# Refining a minibinder against a nucleotidyltransferase domain

The starting design is a helical minibinder of 90 residues, set against a polymerase beta nucleotidyltransferase domain-containing protein from unclassified Acidobacteriota.

Target sequence, possibly one domain of that protein: MRTAGLAIKRAVARCLAGRREIQAAYIFGSVAADRARPDSDVDIAVLVDRRVRPARMLTYRLGLMADLGSALRRSDVEVVILNEASPLLAHRVLSQGQLVLERSASARVRFQVDTARRYFDLIPMFEAQIRSFKKSARGVRAVG

Starting design: SEAEREAQKKSLRKRLPHILKELVKLFKRVDEDDAEEDAGMSEEELEEEYQIQIKSIRVMMMQLIEEQGENYPGSELEAMILEVIDKVSQ

Structure prediction before any mutation:
């Protein structure tokens, strides 16, 4: 049962409702996993459209953190802009987060497909790198 | 600005644990595949592997942050990553 998370989820959705650049928004982390304590961070992720230019992304994120902090009466709000998140972080949000706002289903689905492609392309490369590091430590030379 | 730079660092410190946890899952999966090879290792060999693992994690996390287009001095980013690794491993 996610009773505390439901209240936060609704408040976040209400706060973000007037921001038309936001195509989708999620809560993730301990709040989404129903493990939040009173001092837990509120982790929020948003997918934005092209109205938010890359050069302005930091200022946009900080403004969003301030608005959400005010609306929730909390100083522990963190905001991730999914458009520029690493594939690992984006995958974690999509697989473990809760959708709290959806303005464009097509934008959300395209992002999910793109994130999955980037994530699964990355995994074999990282696993190979991990194995290479382990072989180097054991003095085993990989046949190149 | 200075204020924006400090906010970026604070935000990065909060994001890094999530990235680290996903990387640790990959290391655990590789370790499970190698369990037989690991069983005969001395404490010195295990310590050497741990240090290589830490270095690998640092390199991979730095690569992921650079891919996001967030520019940090390399030594500053490395210090933040080491802080996060230490915090998570406790």
């Amino acid at each position: 049962m996610r009773t505390a998370g439901l209240a936060i989820k609704r408040a976040v959705a209400r706060c973000l409702a007037g921001r038309r650049e936001i195509q989708a928004a999620y809560i993730f982390g301990s709040v989404a996993a129903d493990r939040a304590r009173p001092d837990s961070d509120v982790d929020i992720a948003v997918l934005v459209d092209r109205r938010v230019r890359p050069a302005r992304m930091l200022t946009y994120r900080l403004g969003l953190m301030a608005d959400l902090g005010s609306a929730l009466r909390r100083s522990d709000v963190e905001v991730v802009i999914l458009n520029e998140a690493s594939p690992l972080l984006a995958h974690r949000v999509l697989s473990q987060g809760q959708l709290v706002l959806e303005r464009s289903a097509s934008a959300r689905v395209r992002f999910q497909v793109d994130t999955a492609r980037r994530y699964f392309d990355l995994i074999p490369m990282f696993e190979a790198q991990i194995r290479s590091f382990k072989k180097s430590a054991r003095g085993v030379r990989a046949v190149g | 600005s200075e204020a924006e730079r400090e906010a970026q660092k604070k935000s990065l410190r909060k994001r890094l644990p999530h990235i680290l946890k996903e990387l640790v899952k990959l290391f655990k999966r590789v370790d499970e595949d190698d369990a037989e090879e690991d069983a005969g290792m001395s404490e010195e060999e295990l310590e050497e592997e741990y240090q290589i693992q830490i270095k690998s994690i640092r390199v991979m996390m730095m690569q992921l942050i650079e891919e996001q287009g967030e520019n940090y001095p390399g030594s500053e980013l490395e210090a933040m990553i080491l802080e996060v690794i230490d915090k998570v491993s406790q």

All structures and effects on binding here are computed rather than measured.

The binder's long first helix stretches across the target. Its Ser11 hydrogen-bonds to target Arg61 and Glu78, its Glu22 pairs with target Arg92, and its acidic far end faces target Arg131, Lys134 and Arg138. The second helix lays Ile52, Ser56 and Met60 along a largely hydrophobic target surface that includes Phe126, Ile130 and Phe133.

Each variant is built on the best design so far, the incumbent, and compared with it. Changes are always in the binder.

## 1. Glutamate in place of Lys87

The variant with glutamate in place of Lys87 is predicted to perform better against the target than the starting design. Position 87, on the third helix, has no lasting target contact with either side chain. Elsewhere, binder Ile19 settles against target Leu88 and Leu89, while binder Arg15, His18 and Leu23 give up contacts. The charge reversal may suit a target rich in arginine, but direct contacts do not explain the gain. Glu87 is carried forward.

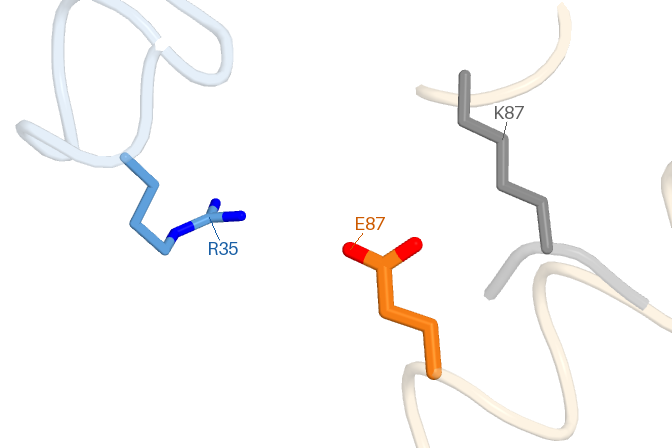
Glutamate in place of Lys87 with target Arg35, the old binder laid onto the new pose; in close-ups the old side chain is gray, the new one orange and target residues blue. Each close-up shows one of several predicted models, with close polar atoms joined by dashes; a bond that most other predictions lack is treated as absent in the text.

## 2. Lysine in place of Ser11, threonine in place of Ile19

With lysine in place of Ser11 and threonine in place of Ile19, predicted binding worsens sharply. In the incumbent, Ser11 hydrogen-bonds to target Arg61 and Glu78, and Ile19 rests against target Leu88 and Leu89. The variant cannot be placed reliably on the target. A long, positive lysine may sit poorly beside the arginine, and threonine offers the leucines less hydrophobic surface, but either change could be responsible. The incumbent stays.

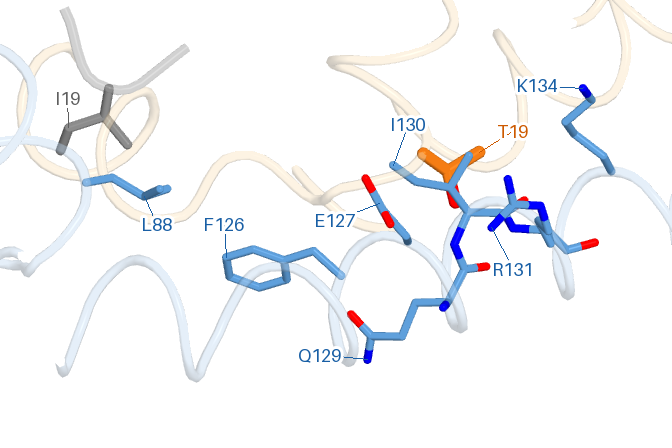
Threonine in place of Ile19, laid onto the earlier pose, with target residues including Leu88, Phe126 and Ile130.

## 3. Arginine in place of Lys21, tyrosine in place of Leu64

Compared with the incumbent, the binder carrying arginine in place of Lys21 and tyrosine in place of Leu64 shows a loss of predicted affinity. Arginine, like lysine, holds a positive charge against target Arg92. On the second helix, Leu64 grazes target Leu88 and Phe126, whereas tyrosine only brushes target Ser86. Binder Glu37 also loses its salt bridge to target Arg138. The effects of the two changes cannot be separated, and neither is kept.

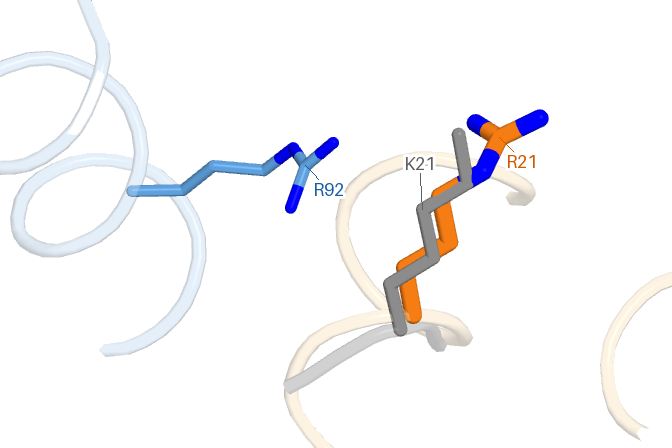
Arginine in place of Lys21, with target Arg92.

## 4. Tryptophan in place of Leu64

With tryptophan in place of Leu64, modelled binding deteriorates greatly. The large ring lies against target Ser86 and gives up leucine's light contact with target Leu88 and Phe126. Binder Arg15 and His18 regain contacts, without rescuing the variant. Tyrosine shifts toward the same serine, which suggests that bulky aromatic side chains do not fit where leucine sits. Leu64 stays.

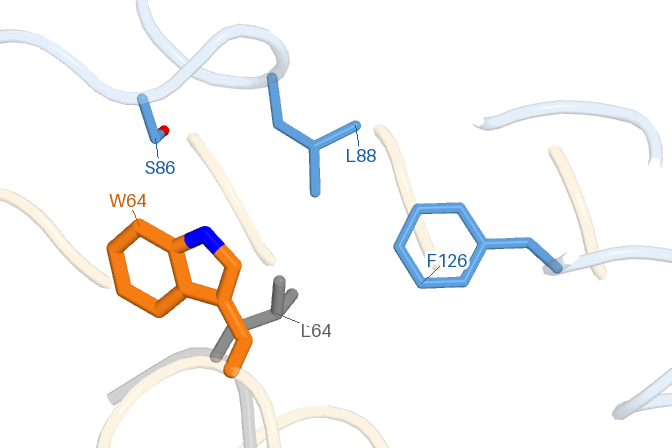
Tryptophan in place of Leu64, with target Ser86, Leu88 and Phe126.

## 5. Glutamate in place of Asp34 and Asp38

The binder carrying glutamate in place of both Asp34 and Asp38 roughly matches the incumbent in predicted binding. Position 34 keeps its salt bridge to target Arg131 and trades target Lys134 for Arg138. Position 38 keeps target Arg138 and picks up Lys134. These long, flexible basic side chains can probably meet an acid of either length, so the pairings shuffle with little net effect. The aspartates remain.

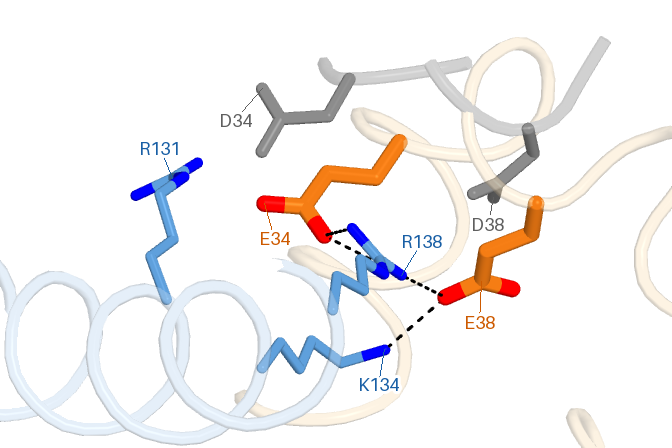
Glutamate in place of Asp34 and Asp38, with target Arg131, Lys134 and Arg138.

## 6. Isoleucine in place of Leu26, proline in place of Val30

Isoleucine in place of Leu26 together with proline in place of Val30 is predicted to be strongly affinity-reducing. In the incumbent, Leu26 meets target Ile123 and Phe126, and Val30 meets target Glu127, Ile130 and Arg131. The variant sits differently, with Ile26 on target Leu62 and Pro30 lacking a steady partner. Proline cannot donate the backbone hydrogen bond a helix needs, making it a plausible cause, though this pair cannot establish that. The incumbent stays.

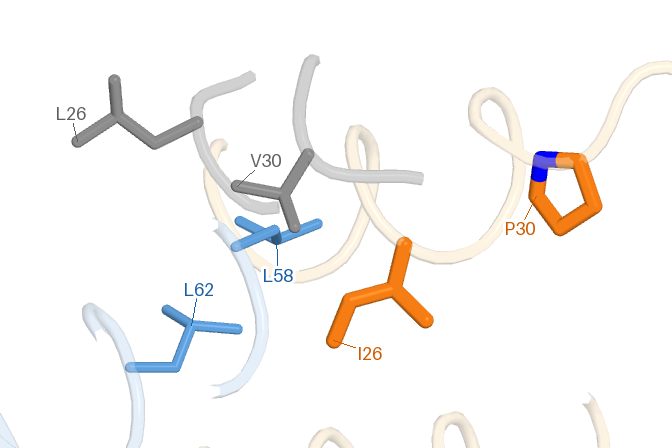
Isoleucine in place of Leu26 and proline in place of Val30, with target Leu58 and Leu62 and the old binder laid onto the new pose.

## 7. Threonine in place of Glu22, valine in place of Leu26

The variant with threonine in place of Glu22 and valine in place of Leu26 is expected to perform far worse than the incumbent. Glu22 normally touches target Leu88 and forms a salt bridge with target Arg92, while Leu26 covers target Ile123 and Phe126. No dependable bound arrangement emerges for the variant. Both replacements are shorter and less favorable in a helix, and threonine has no charge, so reach, helix stability and charge pairing may all suffer. Neither is kept.

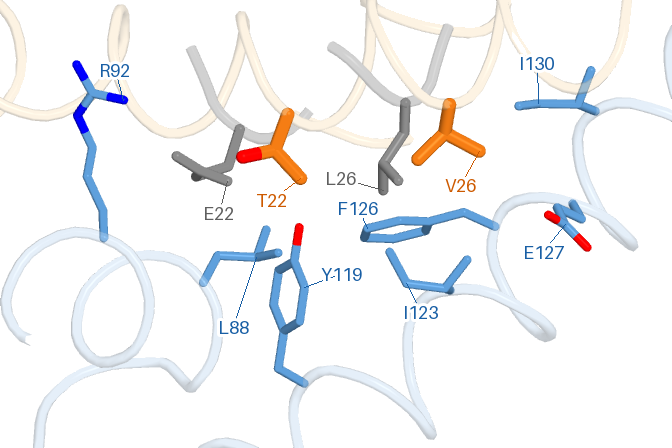
Threonine in place of Glu22 and valine in place of Leu26, with target residues including Leu88, Arg92, Ile123 and Phe126.

## 8. Isoleucine in place of Leu26

With isoleucine in place of Leu26 as the only change, predicted binding improves. Isoleucine touches the same target residues as leucine, Ile123 and Phe126. The partners alone do not explain the gain, though the different branching may fit them more snugly. This result also points to proline as the likely problem in variant 6: a useful change can be hidden by its companion. Ile26 joins Glu87 in the incumbent.

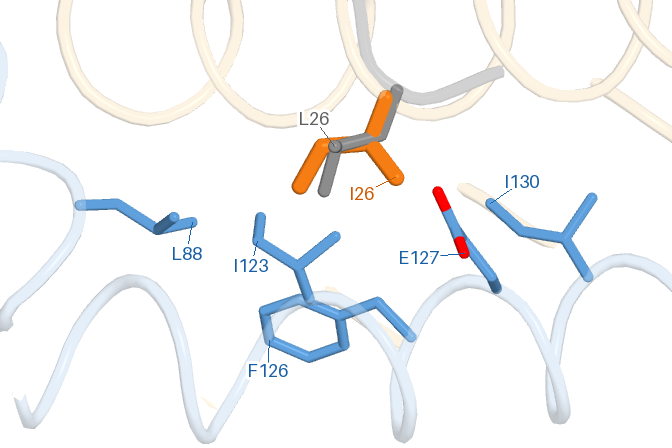
Isoleucine in place of Leu26, with target residues including Ile123 and Phe126.

## 9. Lysine in place of Glu22

Relative to the incumbent, the binder carrying lysine in place of Glu22 shows a large loss of computed affinity. Glutamate rests on target Leu88 and pairs with target Arg92, but with lysine the binder's placement becomes uncertain. Binder Lys21 and Lys25 already lie near that arginine, so the reversal probably removes the acid that balances a cluster of positive charges. Glu22 stays.

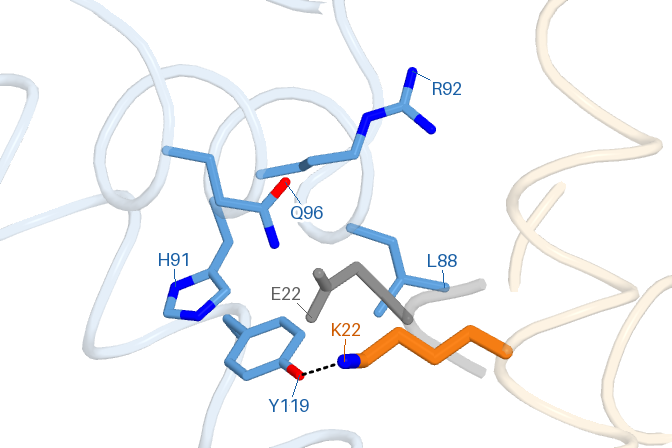
Lysine in place of Glu22, with target residues including Leu88, His91 and Arg92.

## 10. Tyrosine in place of Arg15, aspartate in place of Met60

Predicted binding deteriorates severely with tyrosine in place of Arg15 and aspartate in place of Met60. In the incumbent, Arg15 leans on target Val80 near the like charge of target Arg61, and Met60 lies across target Phe126, Gln129 and Ile130. The variant finds no convincing position. Burying a short, charged aspartate on that mostly nonpolar patch is probably costly, although the tyrosine may contribute too. Both changes are dropped.

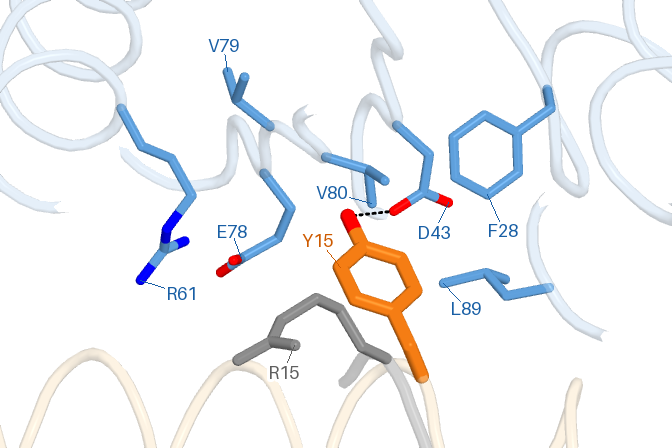
Tyrosine in place of Arg15, with target residues including Phe28, Arg61 and Val80.

## 11. Tryptophan in place of Asp34, tyrosine in place of Met41

The binder carrying tryptophan in place of Asp34 and tyrosine in place of Met41 falls far short of the incumbent in modelled binding. Asp34 forms salt bridges with target Arg131 and Lys134, whereas tryptophan simply lies against target Lys134, Lys135 and Arg138. Loop position 41 touches target Arg138 either way, and binder Val30 and Val59 lose contacts. Added bulk seems a poor substitute for charge pairing here, though neither change is tested alone. The incumbent stays.

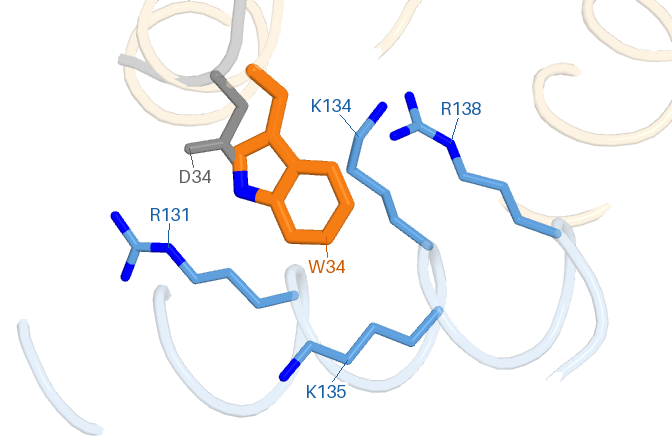
Tryptophan in place of Asp34, with target Arg131, Lys134, Lys135 and Arg138.

## 12. Histidine in place of Gln8, alanine in place of Ser56

Histidine in place of Gln8 combined with alanine in place of Ser56 is predicted to be affinity-enhancing. Gln8 rests on target Leu58, while histidine only skims target Leu58 and Arg61. Alanine keeps serine's contact with target Phe133, and may suit it because it is nonpolar and favors helices. Binder His18 regains a hydrogen bond to target Arg92, and binder Glu49 and Ile52 add packing, though Asp34 loses its bridge to target Lys134. Neither change can claim the gain alone, and both are carried forward.

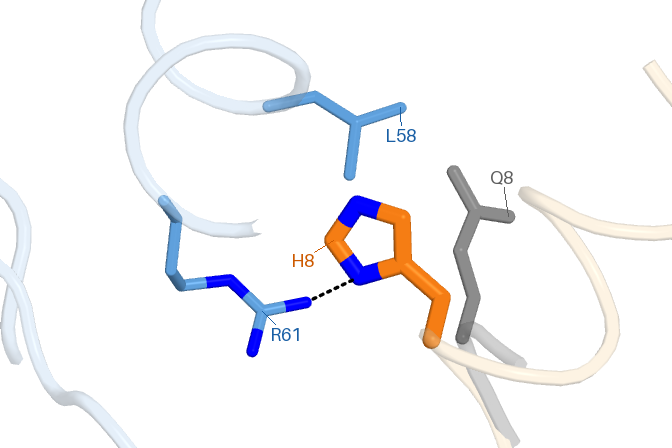
Histidine in place of Gln8, with target Leu58 and Arg61.

## 13. Asparagine in place of Lys21

The variant with asparagine in place of Lys21 is predicted to perform worse than the incumbent. Lysine lies against target Arg92 despite their like charges, and the shorter asparagine hardly reaches it. Binder Gln63 gains a hydrogen bond to target Gln129, while binder Glu49 loses packing against target Arg138. Lysine's long chain and greater preference for helices may outweigh the repulsion. Lys21 stays.

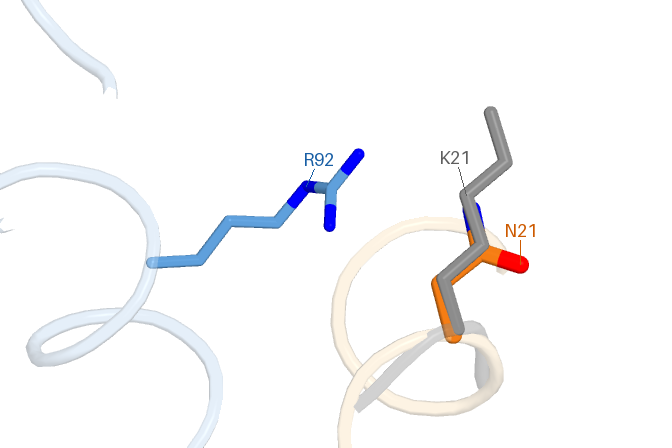
Asparagine in place of Lys21, with target Arg92.

## 14. Threonine in place of Asp38, serine in place of Lys55

With threonine in place of Asp38 and serine in place of Lys55, computed binding improves. Position 38 gives up its salt bridge to target Arg138 for a faint contact, and position 55 touches target Phe133 before and after. These contacts do not account for the gain. Removing a lysine near a basic target helix may help, while binder Glu37 and Glu49 still pair with target Arg138. Both changes enter the incumbent, their separate effects unknown.

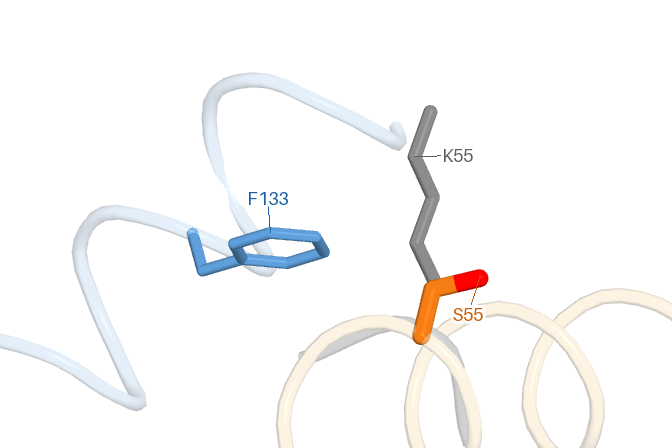
Serine in place of Lys55, with target Phe133.

## 15. Phenylalanine in place of Arg15, glutamate in place of Ile52

Compared with the incumbent, the binder carrying phenylalanine in place of Arg15 and glutamate in place of Ile52 shows a steep loss of predicted affinity. Phenylalanine keeps arginine's contact with target Val80 and adds target Phe28, Asp43, Glu78, Val79 and Leu89. However, binder Ser11 and His18 lose their hydrogen bonds to target Glu78 and Asp43, respectively. Ile52 covers target Phe133, Lys134 and Ala137, of which glutamate retains only Ala137. The new packing apparently fails to repay these losses, and either change may be at fault. Neither is kept.

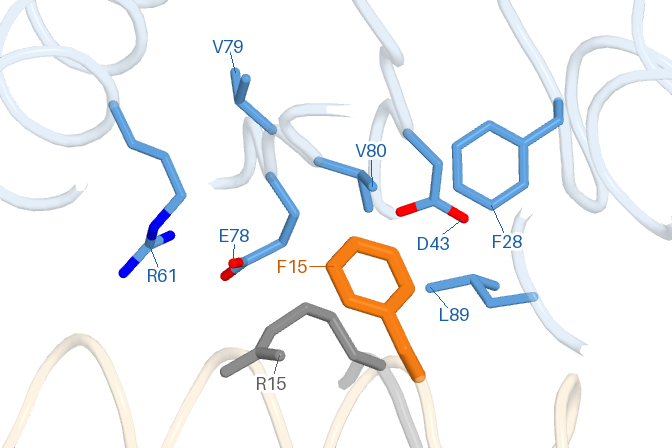
Phenylalanine in place of Arg15, with target residues including Phe28, Asp43, Glu78 and Val80.

## 16. Lysine in place of Glu22, glutamine in place of Met60

Modelled binding deteriorates greatly with lysine in place of Glu22 and glutamine in place of Met60. The incumbent pairs Glu22 with target Arg92 and sets Met60 against target Phe126, Gln129 and Ile130, but the variant has no trustworthy placement. Lysine alone is enough for such a result in variant 9, so little can be inferred about glutamine. The incumbent stays.

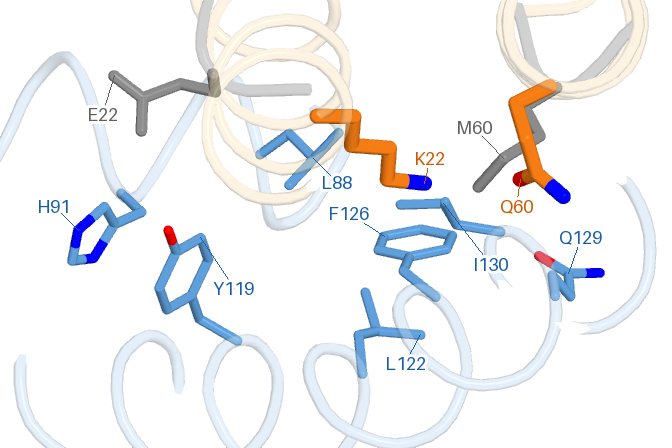
Lysine in place of Glu22 and glutamine in place of Met60, laid onto the earlier pose, with target residues including Leu88, Phe126, Gln129 and Ile130.

## What this target wants from a binder

The best design is variant 14, which is predicted to bind far better than the start and has a confidently modelled interface. Its new residues are His8, Ile26, Thr38, Ser55, Ala56 and Glu87.

Final design: SEAEREAHKKSLRKRLPHILKELVKIFKRVDEDDAEETAGMSEEELEEEYQIQISAIRVMMMQLIEEQGENYPGSELEAMILEVIDEVSQ

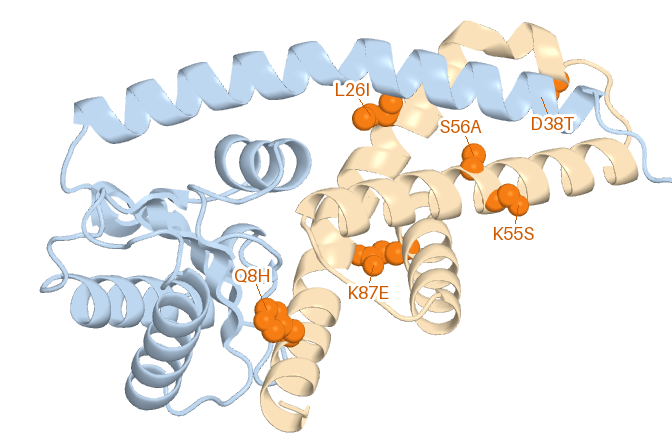
The final complex, with the target pale blue, the binder pale orange and side chains that differ from the start as orange spheres.

On the binder's first helix, the predictions most clearly favor glutamate at position 22, opposite target Arg92. The best design also keeps hydrogen bonds from Ser11 and His18, and acids at 31, 34, 37 and 49 facing target Arg131, Lys134 and Arg138. The acid at binder position 38 appears dispensable. Lysine is preferred to asparagine at 21, and glutamate to lysine at 87, outside the contact surface.

For packing, the predictions favor medium-sized hydrophobic side chains: binder Ile19 on target Leu88 and Leu89, Ile26 on target Ile123 and Phe126, Met60 and Leu64 on target Phe126, and Ile52 on target Phe133. Small residues at binder positions 55 and 56 also suit that last ring. Among these packing positions, only 26 and 64 are tested alone, so the other preferences are less certain.

The predictions argue directly against lysine at binder position 22 and tryptophan at 64. More tentatively, from paired changes, they argue against proline within the first helix, a bulky ring replacing the acid at 34, and acids at the hydrophobic positions 52 and 60.